# Minibinder design review: a four-helix bundle copper-binding protein

The binder covered two helices and their connecting loop on a four-helix bundle copper-binding protein from Flavobacteriaceae. This surface held an exposed phenylalanine and several small residues, bordered by glutamates and lysines. Nothing was tested at the bench: all structures and binding effects were computed.

Target sequence: MKRKNLIQTLYDCAAHCLNCADKCLTEENLSDMINCIRLDRICASTCIAAANALSVDCPKEDVEKLIAYCEEICSKCGEECAQHENEHCFECAKACKNCAEECSKF

Starting binder, 93 residues: GEEYKYVMKRLEAIMDFRNDPEFFLNALGAIVRFTIKNIDKISKDELDKIKDLLKEAFDIAKKLIKENNLDKYEELKKLEEEFKKEYEKRKKR

Folding the sequences together gives this model.
């Protein structure tokens, strides 16, 4: 089912964002990571909420605005994380952009 | 080694995002800075392979800047020149 794929993508994106935020805390250049950490946390929270909502049997109209916002925040998080040299930032950036793309297809 | 594999993996991955100018340009910048920072950990032969892929990536970046009227050409040119400078220094060592 198409929702199942989006649900899995959202949970995967949240996991990448939380992992990225955690790993950023141990970087020597922590002050450069603050925006990345904040966006990671916002993006993860939003993706989890969206995945949870999509997991219930509900009409599209009940969740579509949340999914649209997920697209926006994942895109912004992806762009922020892509700027950083760290492997965990790039892995998160890819996950966020893929998630934003899947959200756009909803 | 490990640094080379990471750079190549990242360069190949960003080609999937050539339709996203901001993401592509940000990711390219990060790859180039990582390569420069770690250039002594990359063999001369590995660096030549990176250079060839980076040439393609820079050409794509210039096209994206022009097509989307982005104000990033001087920044990109500076980055490309810095890589070329560090590449030549590394080849002499």

The binder's first two helices faced the target's loop (H84, E85, N86) and the helical surface around F90. Each candidate was built on the running best and compared with it, and every substitution was in the binder.

## 1. K9→F

The K9→F variant was dropped, as it was predicted to bind the target worse. K9, in helix 1, had only grazed target E91, and with phenylalanine the binder could not be placed reliably. So faint a contact did not explain the decline.

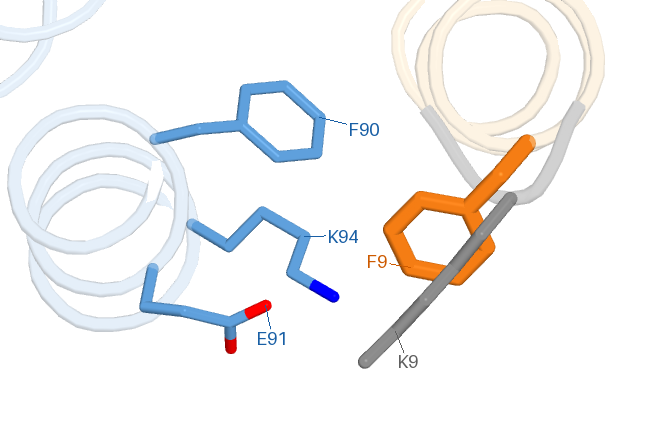
K9→F near target F90, E91 and K94, with the old side chain gray, the new one orange and target residues blue, as in all close-ups. Dashes in these pictures mark polar contacts in a single prediction; the text follows the consensus of the predictions, so the two can differ.

## 2. R10→M

In this model, R10→M appeared to leave the binder far worse at binding, with no dependable pose. From helix 1, R10 had hydrogen-bonded to the backbone of target A82, H84 and E85 while resting on F90. Methionine offered a long nonpolar chain but no hydrogen-bond donors, a probable handicap in this setting.

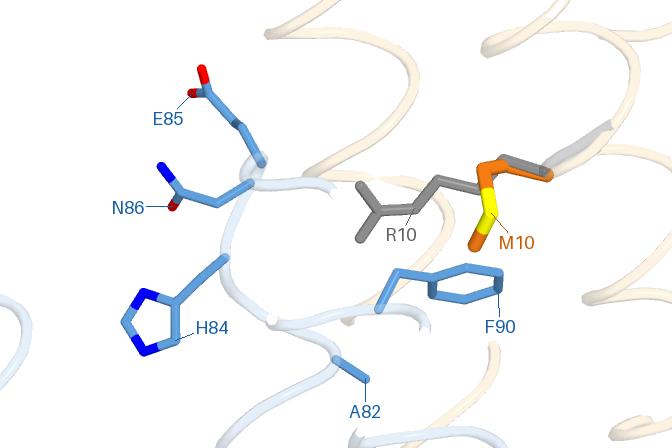
R10→M laid onto the earlier pose, near target A82, H84, E85 and F90.

## 3. R10→H, A13→Y, A30→N

According to the prediction, R10→H, A13→Y and A30→N made the binder much worse at holding the target, and its position became uncertain. Histidine lacked arginine's reach toward the loop backbone. A13 had sat against target F90, and A30, in helix 2, against Q83 and H84, so larger residues may have crowded either spot. No single change could be blamed.

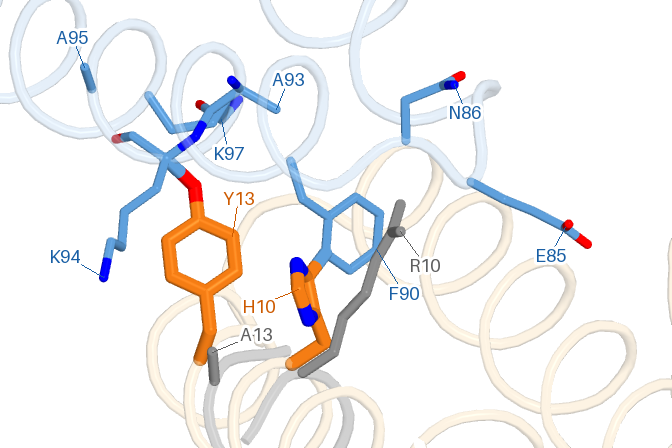
R10→H and A13→Y near target E85, F90 and K94.

## 4. F17→R, A27→P

According to the structural model, F17→R with A27→P sharply decreased binding and left no trustworthy pose. F17, in helix 1, had lain against target K94 and K97, where arginine would bring like charges together. A27 had only brushed target A82 and F90, but proline could have distorted helix 2.

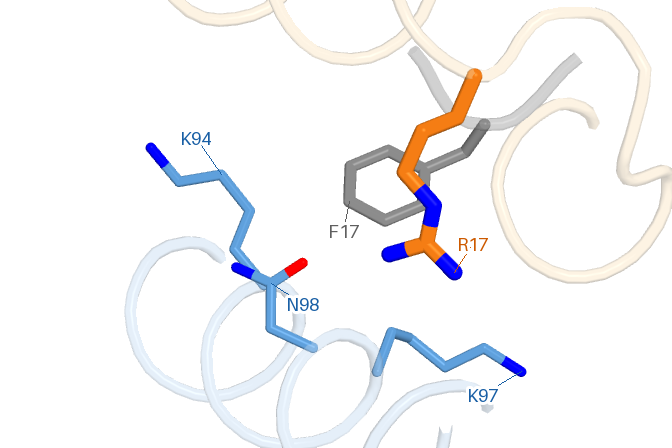
F17→R laid onto the earlier pose, near target K94, K97 and N98.

## 5. E22→D, F23→W, N26→H

The variant with E22→D, F23→W and N26→H was discarded, with far weaker predicted binding and unresolved docking. In helix 2, E22 had touched target E79, while F23 had nestled among G78, A82, F90, A93 and K97. N26 had bonded to the E79 backbone and leaned on A82 and Q83. Larger rings may not have fitted, though the changes were not separated.

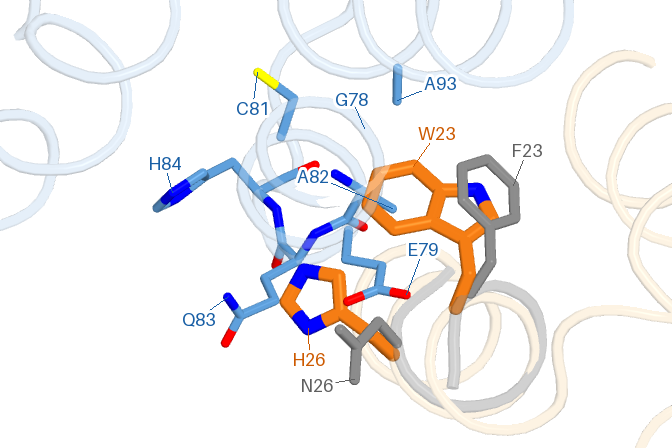
F23→W and N26→H laid onto the earlier pose, near target G78, E79, A82 and Q83.

## 6. A30→W

A30→W appeared to leave the modelled binder far worse at binding, without a settled placement. Alanine's methyl group had already reached target Q83 and H84. A bulky indole probably kept helix 2 from approaching the loop.

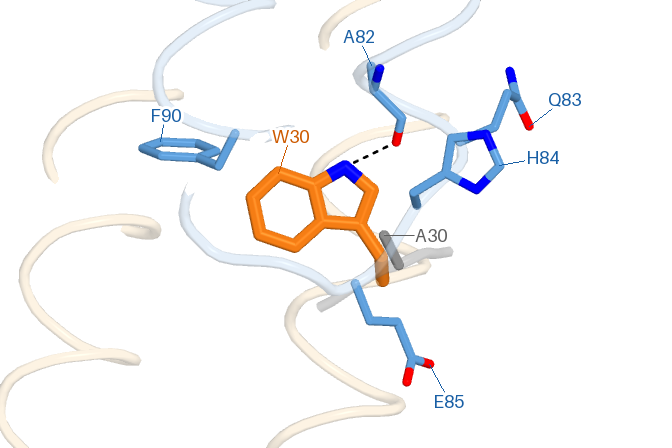
A30→W near target Q83, H84 and E85.

## 7. Y6→F, R33→V, F34→P

Together, Y6→F, R33→V and F34→P were predicted to weaken the binder's hold greatly, and no clear pose emerged. Y6, in helix 1, had hydrogen-bonded to the backbone of target E85 and E87. R33 had bonded to the Q83 backbone and formed a salt bridge with E85, which F34 also touched. The loss of polar groups, or another proline in helix 2, could have been responsible.

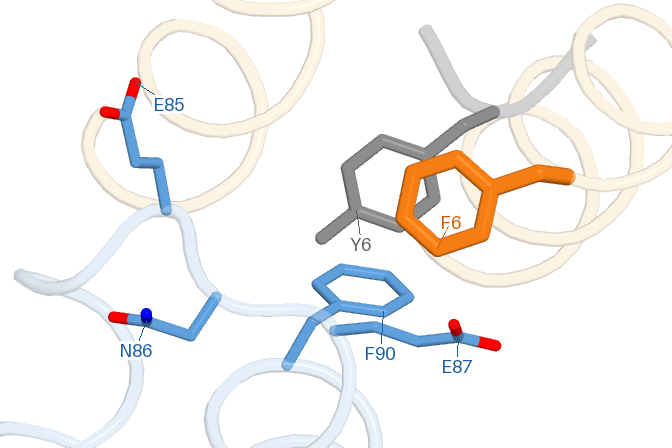
Y6→F near target E85, N86 and E87.

## 8. R10→W, F23→M, K37→N

In the structural model, R10→W, F23→M and K37→N decreased binding steeply, leaving the complex ill-defined. The candidate gave up R10's bonding group, F23's broad ring and the charge with which K37, in helix 2, had paired with target E85. Their individual costs were unknown.

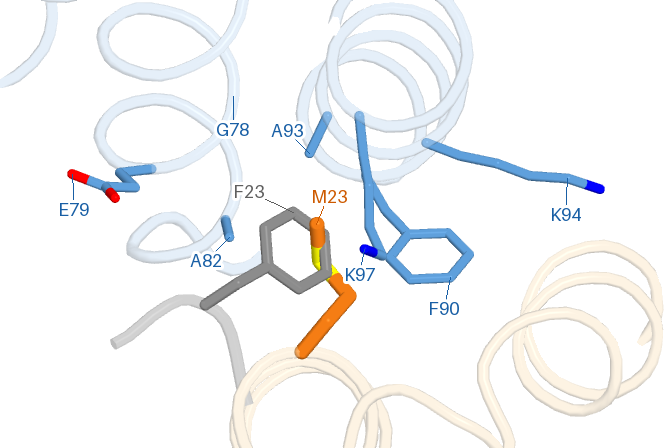
F23→M near target G78, A82, F90, A93 and K97.

## 9. R10→M, D16→E

The R10→M, D16→E variant was set aside, being predicted to bind far worse and lacking a reliable pose. D16, in helix 1, had made no lasting target contact. Lengthening it evidently did not offset the methionine.

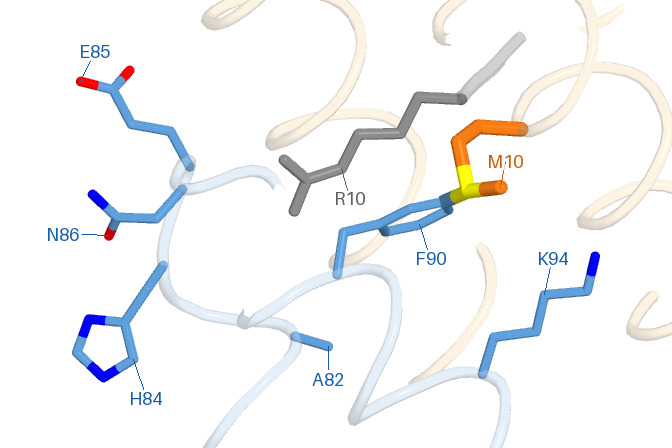
R10→M near target H84, E85, F90 and K94.

## 10. R10→M, A13→E, K37→R

In this model, R10→M, A13→E and K37→R appeared to leave the binder no better or worse at binding, so the running best stood. The pose shifted. M10 rested on target E87 and F90, E13 formed a salt bridge with K94 despite nearby E91, and R37 paired with E87 instead of E85.

Binder Y6 traded its backbone bonds for a hydrogen bond to target E91, I14 left F90, and K9 approached the like-charged K94. The new contacts may have compensated for losing R10.

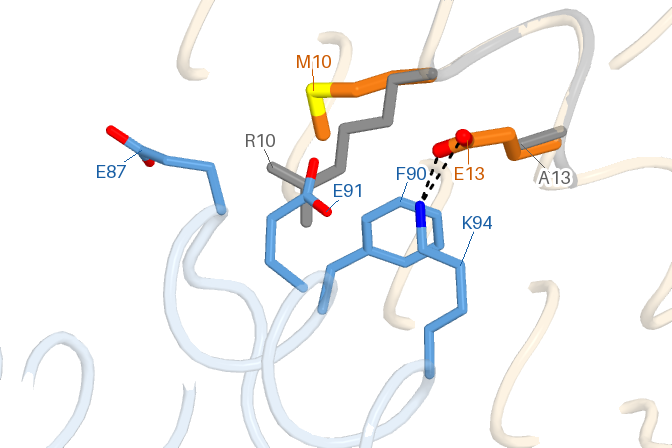
R10→M and A13→E near target E87, F90, E91 and K94, with the old binder laid onto the new pose.

## 11. R10→S

According to the prediction, R10→S made the binder far worse at holding the target, with no credible docking. Serine was presumably too short to reach the loop backbone or cover target F90, and no other change compensated.

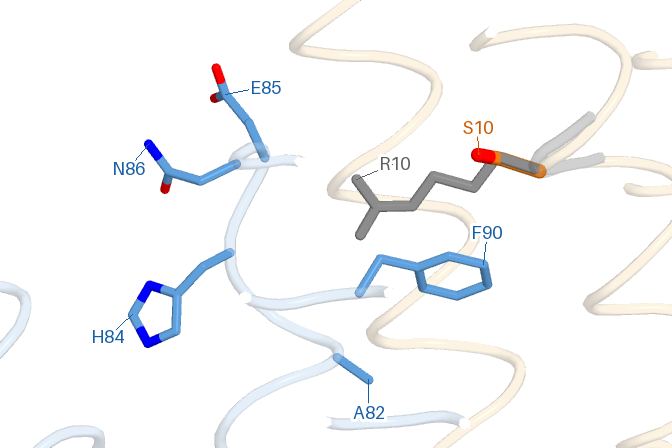
R10→S laid onto the earlier pose, near target H84, E85 and F90.

## 12. R10→M, K49→E, K66→E

According to the structural model, R10→M, K49→E and K66→E greatly decreased binding and left the placement in doubt. Both lysines lay in helix 3 without persistent target contact. Reversing their charges seemingly supplied nothing to replace R10's bonds.

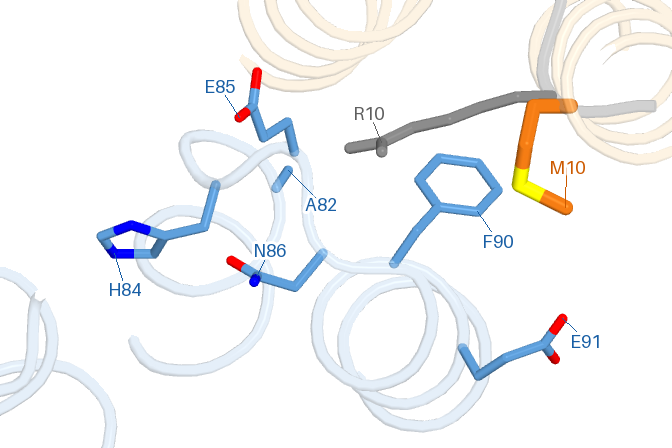
R10→M near target A82, H84, E85 and F90.

## 13. F23→S, N26→T

The F23→S, N26→T variant was dropped, with much poorer predicted binding and no firm pose. Serine would have left the shallow patch around target G78, A82 and A93 largely uncovered. Threonine's branched side chain might also have disturbed the contact with E79.

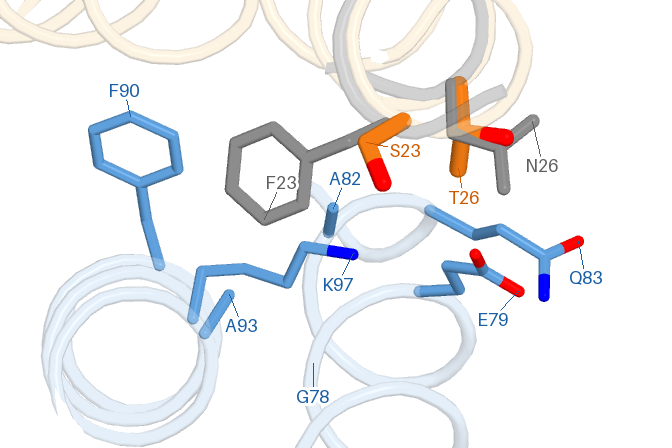
F23→S and N26→T laid onto the earlier pose, near target G78, E79, A82 and A93.

## 14. K9→L, F17→M, D20→P

K9→L, F17→M and D20→P appeared to leave the modelled binder far worse at binding, its orientation undetermined. The candidate lost the charge near target E91, the ring against K94 and K97, and the salt bridge from D20, in a binder loop, to K97. Any of these could have contributed.

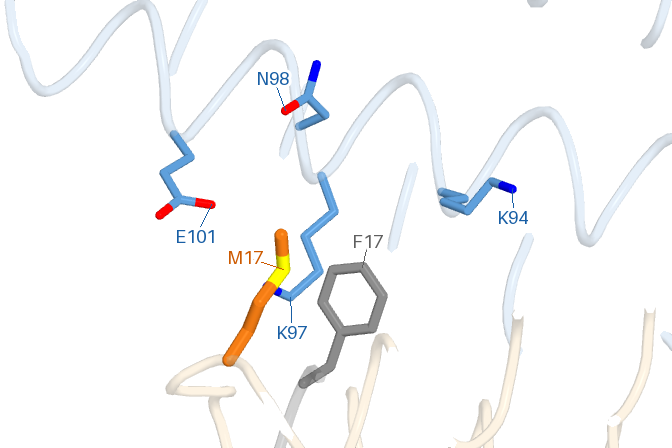
F17→M near target K94, K97 and E101.

## 15. A13→E, E22→K

According to the prediction, A13→E with E22→K made the binder better at holding the target, and this candidate became the running best. E13 kept alanine's contact with target F90 and added packing and a salt bridge with K94, although E91 lay close. K22 touched E79 as glutamate had, with no salt bridge, but may have eased repulsion there. Binder Y6 lost its bond to the target's E87 backbone. Better charge matching was a likely explanation, though neither substitution was tried alone.

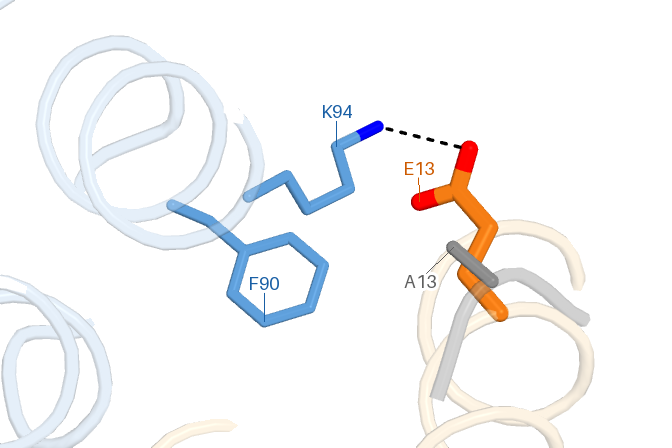
A13→E beside target F90 and K94.

## 16. F23→H

According to the structural model, F23→H decreased binding severely, and the pose became unreliable. Histidine kept a ring, but a smaller, more polar one. It probably suited the mostly nonpolar surface at target G78, A82 and A93 less well.

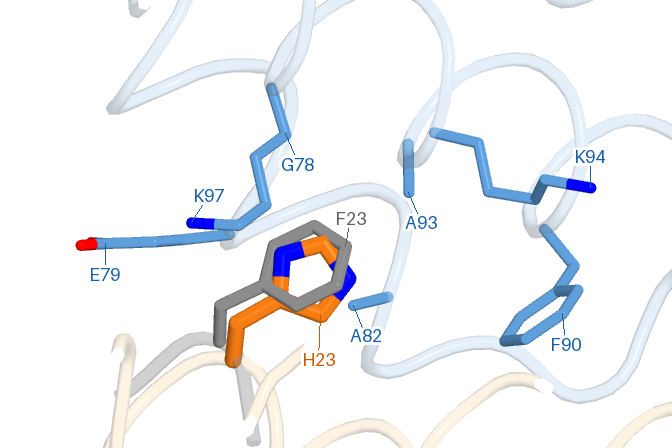
F23→H near target G78, A82, A93 and K97.

## 17. N26→S, A30→G, K84→E

The variant with N26→S, A30→G and K84→E was kept as the running best, with stronger predicted binding. S26 preserved the bond to target E79's backbone and the contacts with A82 and Q83, and now also nestled against E79. G30 exchanged alanine's packing for a backbone-to-backbone hydrogen bond with Q83. Binder position 84, in helix 4, made no sustained contact before or after.

Binder K37 gained packing on target E85, while Y6 lost its backbone bond to E85 and R10 those to A82 and H84. Smaller side chains may have let helix 2 sit closer, but no change was isolated.

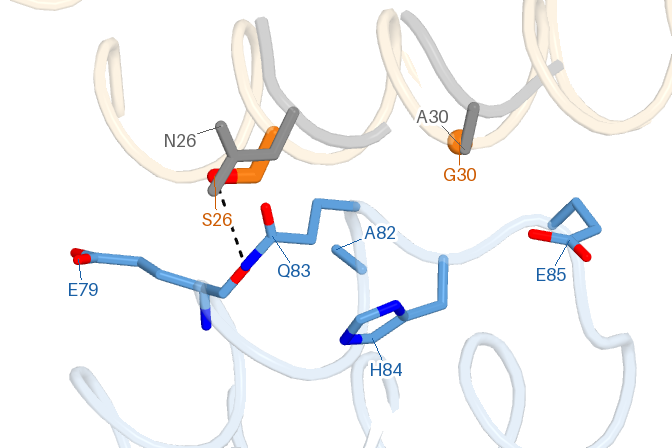
N26→S and A30→G near target E79, A82, Q83 and H84.

## 18. V7→A

In this model, V7→A appeared to leave the binder better at binding, and it was carried forward. Neither residue at this helix 1 position steadily touched the target, yet binder R10 picked up hydrogen bonds to the backbone of target H84 and E85. The effect was presumably indirect, perhaps through a small adjustment in helix packing.

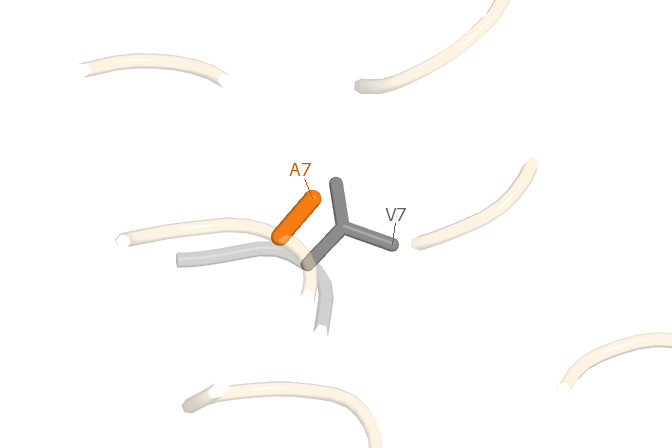
V7→A, with no target residue close enough to be drawn.

## 19. R33→K

According to the prediction, R33→K made the binder no better or worse at holding the target, and arginine stayed. Lysine kept the bond to target Q83's backbone and added packing on E85, while binder G30 lost its bond to Q83. The gain and loss may have balanced.

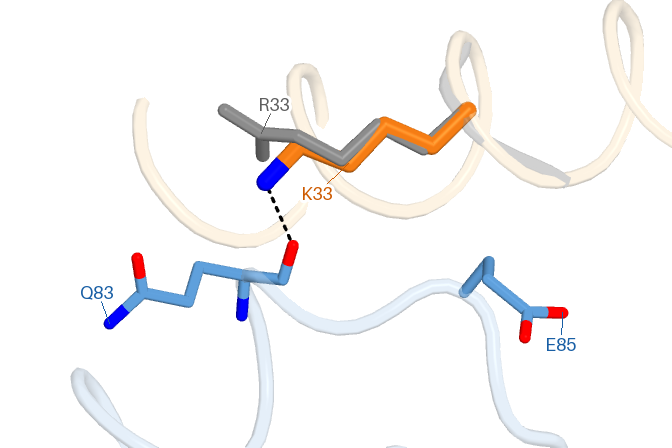
R33→K beside target Q83 and E85.

## The final design

Candidate 18 was the overall best, carrying V7→A, A13→E, E22→K, N26→S, A30→G and K84→E. It was predicted to bind far better than the start, with a confidently modelled interface.

Final sequence: GEEYKYAMKRLEEIMDFRNDPKFFLSALGGIVRFTIKNIDKISKDELDKIKDLLKEAFDIAKKLIKENNLDKYEELKKLEEEFEKEYEKRKKR

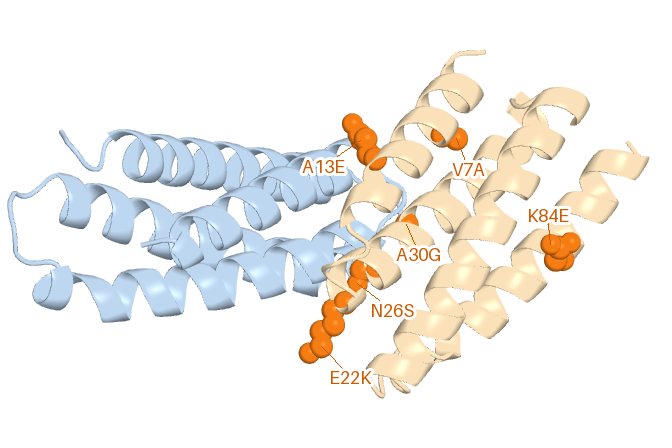
The final complex, with the target pale blue, the binder pale orange and side chains that differ from the start as orange spheres.

## What the target wanted

The predictions favored nonpolar packing ringed by matched charges. Binder F23 covered target G78, A82 and A93, and every candidate replacing it fared far worse. Binder R10 and I14 rested on F90, with arginine also bonding to the loop backbone; its replacement was tolerated only in one shifted pose with other changes.

The target's lysines were served by binder F17 lying against them and by acids at 13 and 20, paired with K94 and K97. On the acidic side, the favored design placed lysines at 22 and 37 against target E79 and E85, with Y6 on E87 and F34 on E85. Arginine or lysine at 33 could bond to the Q83 backbone.

The models also favored small residues at binder 26 and 30, as a combination, and alanine over valine at 7. They argued against bulk at 30, phenylalanine at 9, polar residues at 23 and losing R10 without compensation. Prolines in or just before helix 2 also looked unfavorable, though they were only tried alongside other substitutions.